Antibody variants against a ParE-like toxin domain

The target was a ParE-like toxin domain-containing protein from a Poribacteria bacterium.

Target sequence: MEHIPDEDFWEFAEKLPRKIQKRIPQKFELLRRHPRHPSLNFKKVGPRLWSIRITKGYRALALEKDDTFVWNWVGKHDEYMRRIP

Starting antibody Fv, numbered sequentially along each chain: VH: EVQLVQSGAEVKKPGESLKISCKGSGYNSIYYPIAWVRQMPGKGLEWMGMIGLKKLRTRYSPSFQGQVTISADKSITTAYLQWSSLKASDTAMYYCARVNYVFFYLLDYWGQGTLVTVSS VL: DIVMTQTPLSSPVTLGQPASISCRSSQSLSDPSVWTFLSWLQQRPGQPPRLLIYKASDRFSGVPDRFSGSGAGTDFTLKISRVEAEDVGVYYCMQNNYLPLTFGGGTKVEIK

In silico complex, binder last:
């Protein structure tokens, strides 16, 4: 399974605090190597919708498409709760 | 294999327009922007800007904003660098490079370059 | 804009001897919880740049192990353990942490 942050993901990421932005590449490396690592909290949160934890207050969302997870959003936990079913 | 293939060398006169191209292959291009880098004769490297191939969003270096147009045709995985009116000072080698967002703004693979010569 | 300063401008080296190139950034490129976004490029005569080192110290695919990178914060070093004839060219550091991307002025490595 492949994990790809898309152009929309990086548009959202660029608006976040710099220290959060800098955590993102490290989290994606961890996700690729150890997808079950507890700090990721990688889980399905809706039909074809998956999430990981970036930090306590920040989450990312992906859509599962074929054998790929396309990560298309990252942001604050409050908005994350509004985007999941 | 990741490859970036640029259009051929150009010899132009001041005031002429020009559009050069960079075609990516061997990877899914909608996930990797293309950057343009200028190298003036005998000089170092200058990042000009980049374009994403999903939304065609451009980002320009302040030094090049308004001086060139960066565009793309996602149906053929090709980015373009374009001048409306060339100047002699535009004489340079122009490289494209793939931006790998996984490592932030890493320029991981480079094209072979397009030499643009602008002279009377 | 982050200013990248390279020294020396030219590094003539005897074949088989080491070379060392320094790069200094005007702002820190390191963060304790993340990677260092500093890269090294090689440009052989008449050729495009190619990536040698990323994340300050990681060799890119196909790069010989005689190339090594080190450093953190604002100070970075590229070393070539044993210079070969094919290593002649100009070496650039590049920061890829902030837009606009910025490069050092280059260091010419040549055989004396």
């Amino acid at each position: 399974m492949e994990h790809i942050p898309d152009e929309d993901f990086w548009e959202f990421a660029e608006k976040l605090p710099r220290k959060i932005q800098k955590r993102i590449p490290q989290k994606f490396e961890l996700l690729r190597r150890h997808p079950r690592h507890p700090s990721l909290n990688f889980k399905k949160v809706g039909p074809r919708l998956w999430s990981i934890r970036i930090t306590k207050g920040y989450r990312a969302l992906a859509l599962e498409k074929d054998d790929t997870f396309v990560w298309n959003w990252v942001g604050k936990h409050d908005e994350y709760m509004r985007r999941i079913p | 294999e990741v490859q970036l293939v640029q259009s051929g060398a150009e010899v132009k006169k001041p005031g002429e327009s020009l559009k050069i191209s960079c075609k990516g292959s061997g990877y899914n291009s909608i996930y990797y922007p293309i950057a343009w880098v200028r190298q003036m004769p005998g000089k170092g490297l200058e990042w000009m800007g980049m374009i994403g191939l999903k939304k065609l969003r451009t980002r320009y270096s302040p030094s090049f904003q308004g001086q060139v147009t960066i565009s793309a045709d996602k149906s053929i995985t090709t980015a373009y660098l374009q001048w409306s009116s060339l100047k002699a000072s535009d004489t340079a080698m122009y490289y494209c490079a793939r931006v790998n967002y996984v490592f932030f703004y890493l320029l991981d693979y480079w094209g072979q370059g397009t030499l643009v010569t602008v002279s009377s | 804009d982050i200013v990248m300063t390279q020294t020396p401008l030219s590094s003539p080296v005897t074949l088989g001897q080491p070379a060392s190139i320094s790069c200094r950034s005007s702002q820190s490129l390191s963060d304790p919880s993340v990677w260092t976004f500093l890269s090294w490029l090689q440009q052989r005569p008449g050729q495009p740049p190619r990536l040698l080192i990323y994340k300050a110290s990681d060799r890119f695919s196909g790069v010989p192990d005689r190339f090594s990178g080190s450093g953190a914060g604002t100070d970075f070093t590229l070393k070539i353990s044993r210079v070969e004839a094919e290593d002649v060219g100009v070496y650039y550091c590049m920061q890829n942490n902030y837009l606009p991307l910025t490069f050092g002025g280059g260091t010419k490595v040549e055989i004396k």

All structures and binding outcomes described here were computed, not measured.

The first mutant was light Phe37Trp, and the prediction was that binding stayed about as in the starting design. In CDR-L1, the phenylalanine lay against target Pro25, and the larger tryptophan ring did the same without finding another partner. Elsewhere, heavy Tyr105 lost its hydrogen bond to target Glu14, and light Val34 lost contact with target Lys22. The change was not kept.

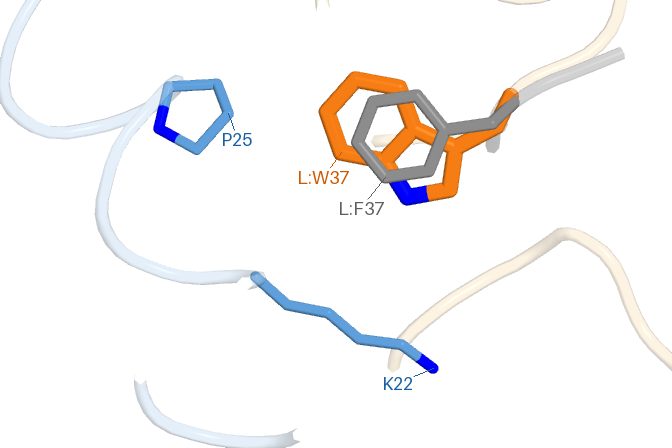
Light Phe37Trp is shown with the old side chain in gray, the new one in orange, and target Lys22 and Pro25 in blue. These views use one predicted model apiece and draw its polar contacts as dashes; the text follows the consensus of the predictions, so the two can differ.

Once heavy Tyr31Lys was made, the binder was expected to grip the target more loosely than the starting design did. This CDR-H1 tyrosine had rested on target Ile4, Asp6 and Val70. The mutant could not be placed reliably on the target, so its contacts were unknown, but a flexible, charged lysine was probably a poor substitute for a ring on this largely nonpolar patch.

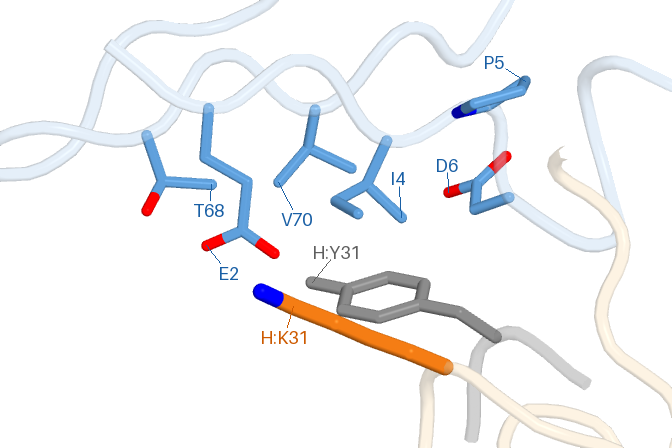
Heavy Tyr31Lys is shown with target residues including Ile4, Asp6 and Val70.

The heavy Tyr105Asn + light Ser33Gln mutant, set against the starting design, was a weaker binder in the prediction. Heavy Tyr105 in CDR-H3 had formed a hydrogen bond to target Glu14, and light Ser33 in CDR-L1 a backbone hydrogen bond to target Gln26. Asparagine may have been too short to reach the glutamate, but the modelled complex was uncertain and neither change could be singled out.

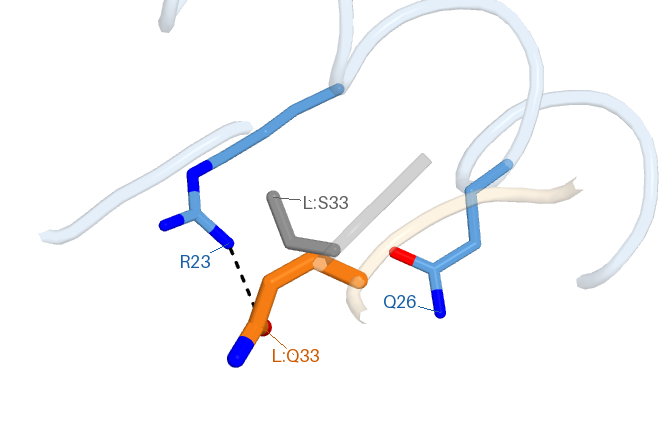
Light Ser33Gln is shown with target Arg23 and Gln26.

With heavy Tyr101Gly + heavy Phe104Gly in place, the binder was predicted to underperform the starting design. Both CDR-H3 rings had leaned on target Trp10, and heavy Phe104 also met target Arg18 and Gln21. No dependable binding arrangement emerged for the mutant. Glycine removes packing surface and makes a loop more flexible, and either effect could have contributed.

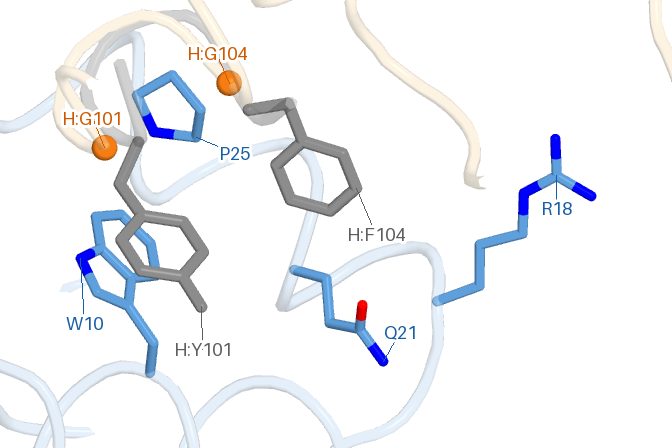
Heavy Tyr101Gly + heavy Phe104Gly is shown with target Trp10, Arg18, Gln21 and Pro25.

Next came heavy Tyr101Arg, which was predicted to enhance binding greatly. Arginine preserved the packing against target Trp10 and added a salt bridge to target Glu14, while heavy Tyr105 gave up its hydrogen bond to that glutamate. The site seemed to suit a side chain that could lie along an aromatic ring and deliver a positive charge to the acid beside it. This mutant became the best design so far.

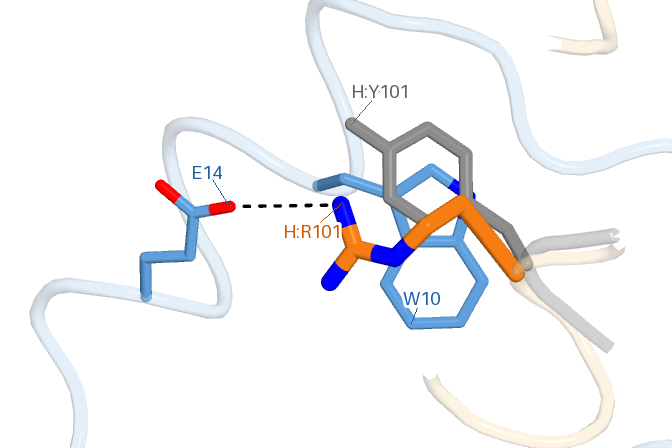
Heavy Tyr101Arg is shown with target Trp10 and Glu14.

Once heavy Lys55His + heavy Val102Trp was introduced, the modelled grip was about as tight as that of the best design so far. In CDR-H2, histidine kept the contacts with target Glu7 but traded salt bridges to target Asp8 and Glu11 for packing and a hydrogen bond at Asp8. In CDR-H3, valine had touched target Pro5, whereas tryptophan also reached Ile4, Trp10 and Phe28. Added packing may have offset lost charge pairing. Neither change was kept.

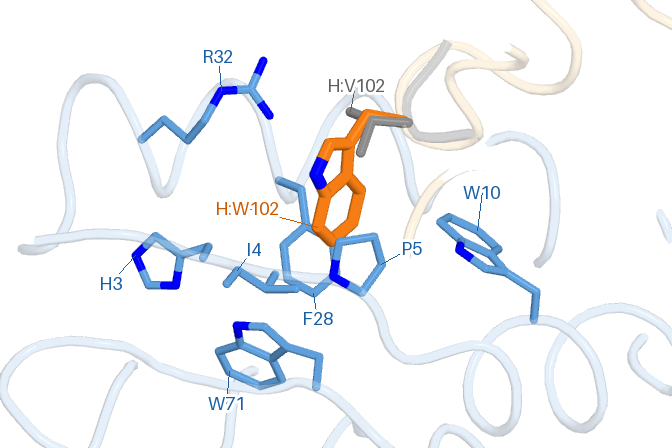
Heavy Val102Trp is shown with target residues including Ile4, Pro5, Trp10 and Phe28.

The heavy Tyr31Thr + heavy Tyr105Asn mutant, compared with the best design so far, was computed to be a much weaker binder. Threonine retained contact with target Ile4 but not Asp6 or Val70. Heavy Tyr105 had only grazed target Glu14, and asparagine found no lasting partner. Packing also disappeared between heavy Phe104 and target Gln21 and between light Phe37 and target Pro25, although light Asn97 gained a hydrogen bond to target Lys22. Reduced packing was a plausible cause.

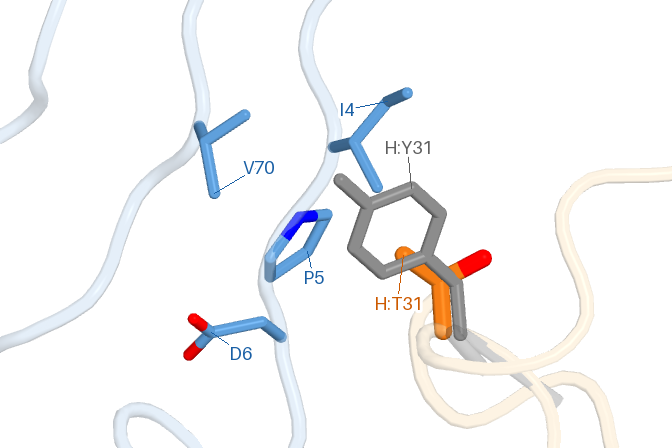
Heavy Tyr31Thr is shown with target Ile4, Pro5, Asp6 and Val70.

With heavy Leu53Val in place, the binder matched the best design so far in predicted binding. Both side chains at this CDR-H2 position merely brushed target Glu7, so there was probably little to lose by shortening it. Neighbouring heavy Lys54 lost its salt bridge to target Asp8 without evident cost. Leucine was retained.

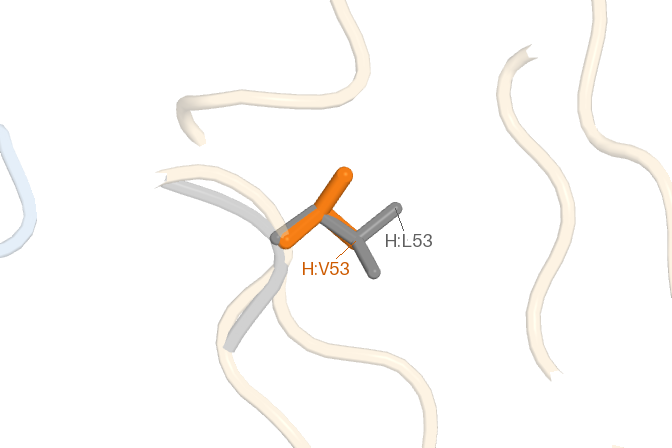
Heavy Leu53Val is shown with no target residue near enough to be drawn.

For heavy Tyr31Val + heavy Gly52Asn, the prediction was sharply reduced binding. Valine still met target Ile4, Asp6 and Val70, and the CDR-H2 asparagine pressed on target Glu7, which glycine had scarcely reached. However, the binder shifted. Heavy Lys54 and Lys55 lost their backbone hydrogen bonds to target Glu7, and Lys54 its packing there. New contacts, including salt bridges from heavy Arg57 to target Glu11 and heavy Arg101 to target Glu7, apparently did not compensate.

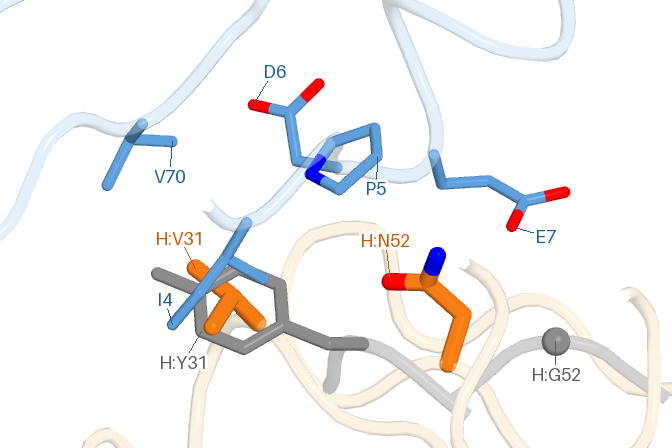
Heavy Tyr31Val + heavy Gly52Asn is shown with target Ile4, Pro5, Asp6, Glu7 and Val70.

Once heavy Arg57Lys + light Phe37Ile was made, the binder was expected to hold the target more loosely than the best design so far. The salt bridge from heavy position 57 in CDR-H2 moved from target Glu14 to Glu11, and isoleucine failed to maintain the ring's contact with target Pro25. Heavy Phe104 also came away from target Arg18 and Gln21, and light Asn97 lost its backbone hydrogen bond to Arg18. Preserving charge and hydrophobicity was apparently not enough when the shapes differed.

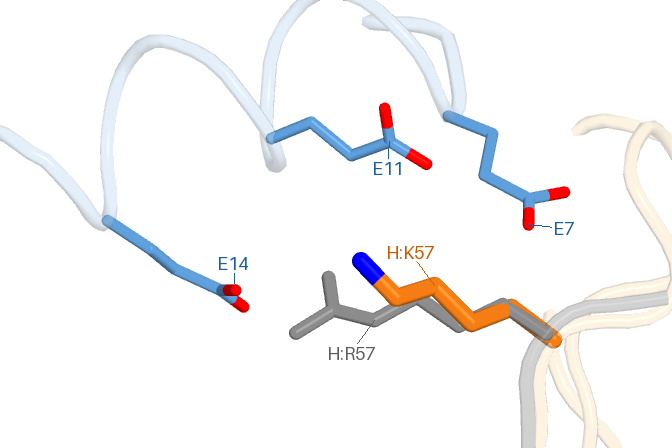
Heavy Arg57Lys is shown with target Glu7, Glu11 and Glu14.

The heavy Gly52His mutant, set against the best design so far, was an equivalent binder in the prediction. Histidine turned a marginal contact with target Glu7 into packing, and heavy Arg57 gained a salt bridge to target Glu11. The position could evidently accommodate a larger residue, but the contacts did not explain why these additions brought no benefit. Glycine stayed.

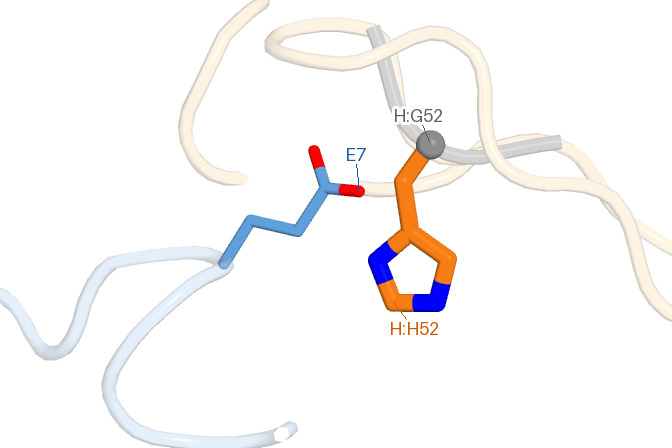
Heavy Gly52His is shown with target Glu7.

With heavy Lys55Asp + light Tyr98His in place, predicted binding fell far below that of the best design so far. The lysine had paired with target Asp8 and Glu11 and lain against Glu7, while the CDR-L3 tyrosine had rested on target Arg18. The mutant had no trustworthy position on the target. An aspartate among those acids would probably be repelled, although replacing the tyrosine may also have mattered.

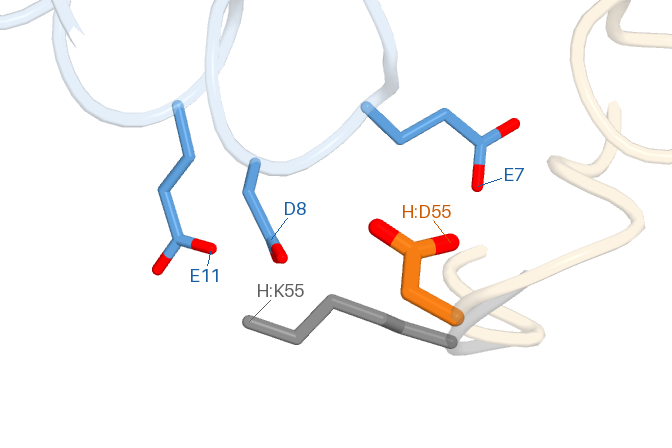
Heavy Lys55Asp is shown with target Glu7, Asp8 and Glu11.

The next mutant, heavy Phe104Arg + light Asn97Asp, was predicted to enhance binding greatly. In CDR-L3, asparagine had hydrogen-bonded to target Arg18, whereas aspartate formed salt bridges with both Arg18 and Lys22. Heavy Arg104 kept the packing on target Pro25, gave up that on Arg18 and Gln21, and brought its positive charge close to Arg18. The aspartate may have eased that repulsion while complementing the basic patch, but its contribution was not isolated. Both changes were carried forward.

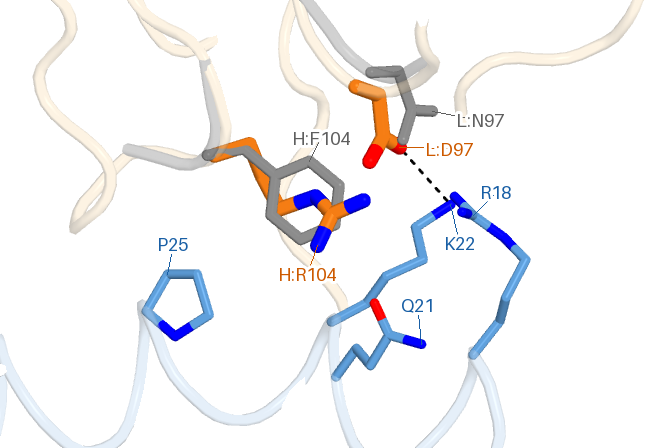
Heavy Phe104Arg + light Asn97Asp is shown with target Arg18, Gln21, Lys22 and Pro25.

Once light Asp31Glu + light Ser33Asp was added, the binder was expected to grip more tightly than the best design so far. In CDR-L1, glutamate kept the salt bridge to target Lys22 and also packed against it, plausibly because of its extra methylene group. Light Asp33 made the same backbone hydrogen bond to target Gln26 as serine had, and its charge may have suited the nearby basic residues. The pair was kept.

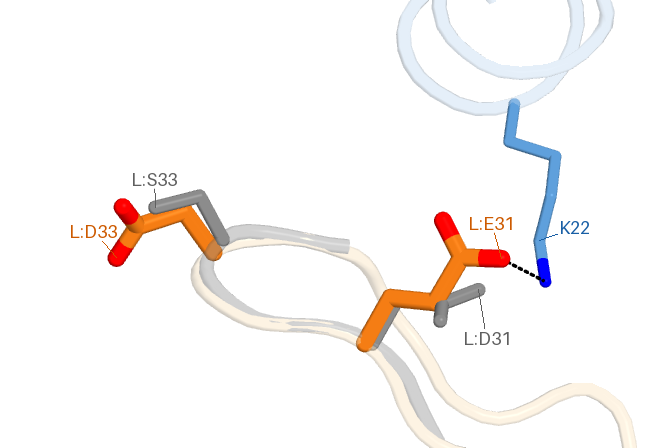
Light Asp31Glu + light Ser33Asp is shown with target Lys22.

The heavy Arg101Tyr mutant, compared with the best design so far, was modelled as a weaker binder. The restored tyrosine still lay against target Trp10, but the salt bridge to target Glu14 was gone, and heavy Val102 lost contact with target Pro5. Arginine was thus preferred in two different backgrounds, supporting the inference that its charge added something packing alone could not.

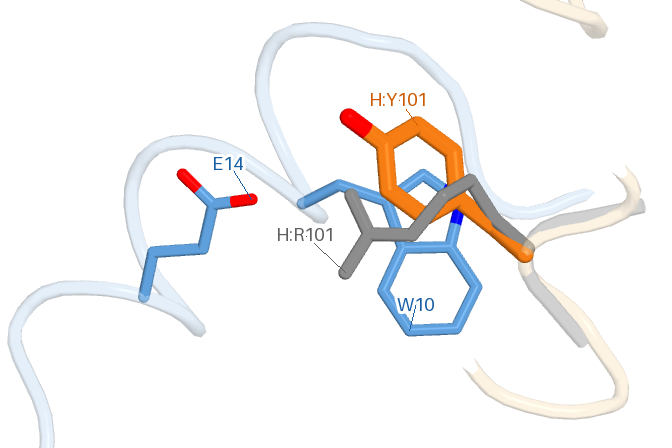
Heavy Arg101Tyr is shown with target Trp10 and Glu14.

With heavy Arg104Gln in place, the binder was predicted to underperform the best design so far. Glutamine removed the positive charge near target Arg18, yet it hardly reached target Pro25, against which arginine had packed. The longer side chain's contact seemed to be worth more than relief from repulsion, and arginine was retained.

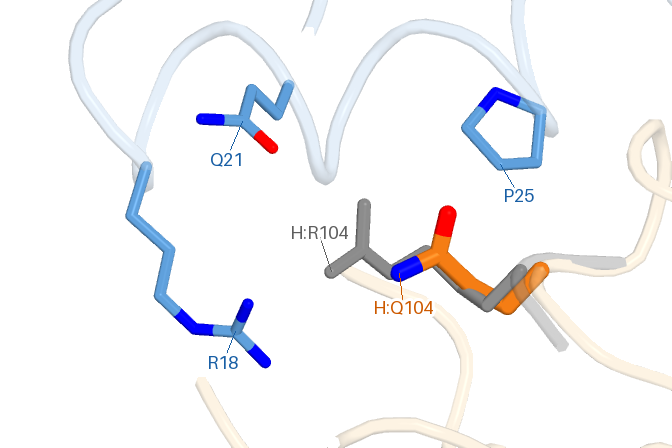
Heavy Arg104Gln is shown with target Arg18, Gln21 and Pro25.

For light Trp35Leu + light Asp97Trp, the prediction was a large reduction in binding. In CDR-L1, leucine still touched target Pro25, Gln26 and Glu29 but lacked the backbone hydrogen bond to Gln26. Light Trp97 lay against target Lys22 and Pro25 without the aspartate's salt bridges to Arg18 and Lys22. Heavy Arg101 also lost its bridge to target Glu14, while light Lys55 gained one to target Glu29. Lost charge pairing probably contributed, though neither change was tested alone.

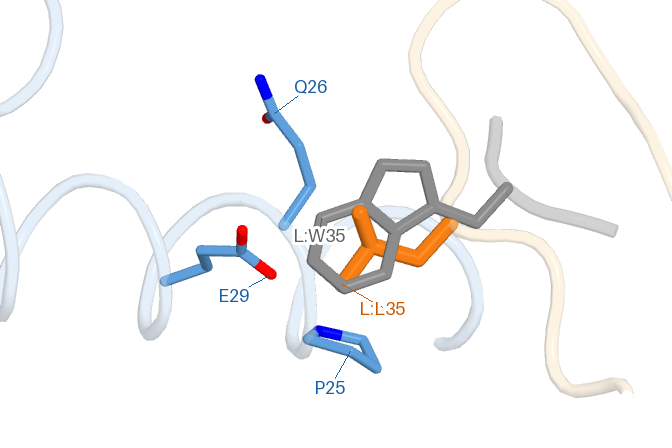
Light Trp35Leu is shown with target Pro25, Gln26 and Glu29.

Once heavy Tyr31Arg + heavy Lys54His was made, the computed grip was looser than that of the best design so far. Arginine stayed against target Ile4 and formed a salt bridge to Glu2, but lost the tyrosine's contact with Asp6. Histidine kept the backbone hydrogen bond and packing at target Glu7 while giving up the lysine's salt bridges to Asp6 and Asp8. Being mostly uncharged at neutral pH, it was probably a poorer partner for these acids.

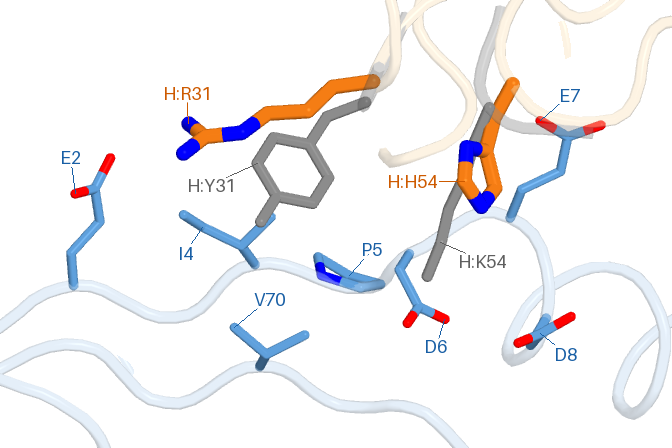
Heavy Tyr31Arg + heavy Lys54His is shown with target residues including Glu2, Ile4, Asp6, Glu7 and Asp8.

The best design overall carried heavy Tyr101Arg + heavy Phe104Arg + light Asp31Glu + light Ser33Asp + light Asn97Asp. It was predicted to bind far better than the starting design, and its interface was modelled with confidence.

Final sequence: VH: EVQLVQSGAEVKKPGESLKISCKGSGYNSIYYPIAWVRQMPGKGLEWMGMIGLKKLRTRYSPSFQGQVTISADKSITTAYLQWSSLKASDTAMYYCARVNRVFRYLLDYWGQGTLVTVSS VL: DIVMTQTPLSSPVTLGQPASISCRSSQSLSEPDVWTFLSWLQQRPGQPPRLLIYKASDRFSGVPDRFSGSGAGTDFTLKISRVEAEDVGVYYCMQNDYLPLTFGGGTKVEIK

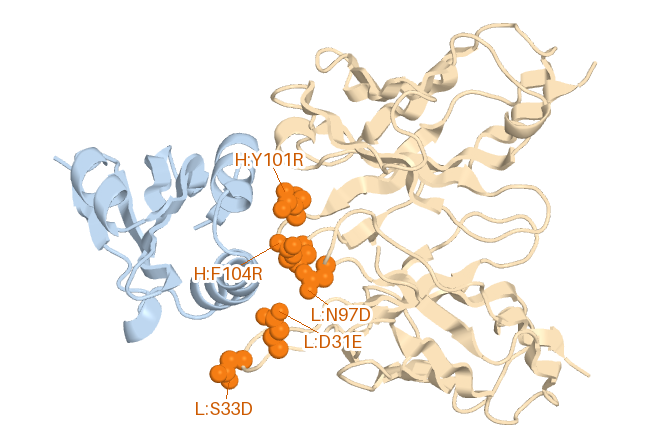
The whole final complex is shown with the target in pale blue, the binder in pale orange, and the side chains that differ from the start as orange spheres.

Taken together, the predictions favored a binder that met each charged region of the target with the opposite charge. The target's acidic stretch from Asp6 to Glu14 called for long, positive side chains, supplied by heavy Lys54, Lys55, Arg57, Arg59 and Arg101. The evidence was clearest for heavy Arg101, which engaged both target Trp10 and Glu14. The basic patch at target Arg18 and Lys22 was best served by acids at light positions 97 and 31, although each was introduced alongside another change.

Around these charges, the favored designs kept broad packing surfaces: heavy Tyr31 on target Ile4 and Asp6, light Trp35 and Phe37 around target Pro25, and light Tyr98 on target Arg18. At heavy position 104, an arginine reaching target Pro25 was preferred to glutamine despite the like charge nearby. Extra bulk at light 37 or heavy 52 brought no predicted gain. The changes to avoid, judging mostly from paired mutants, were replacing the ring at heavy 31, stripping CDR-H3 side chains to glycine, shrinking the CDR-L1 aromatics, placing an acid at heavy 55, and exchanging the acid at light 97 for a bulky neutral residue.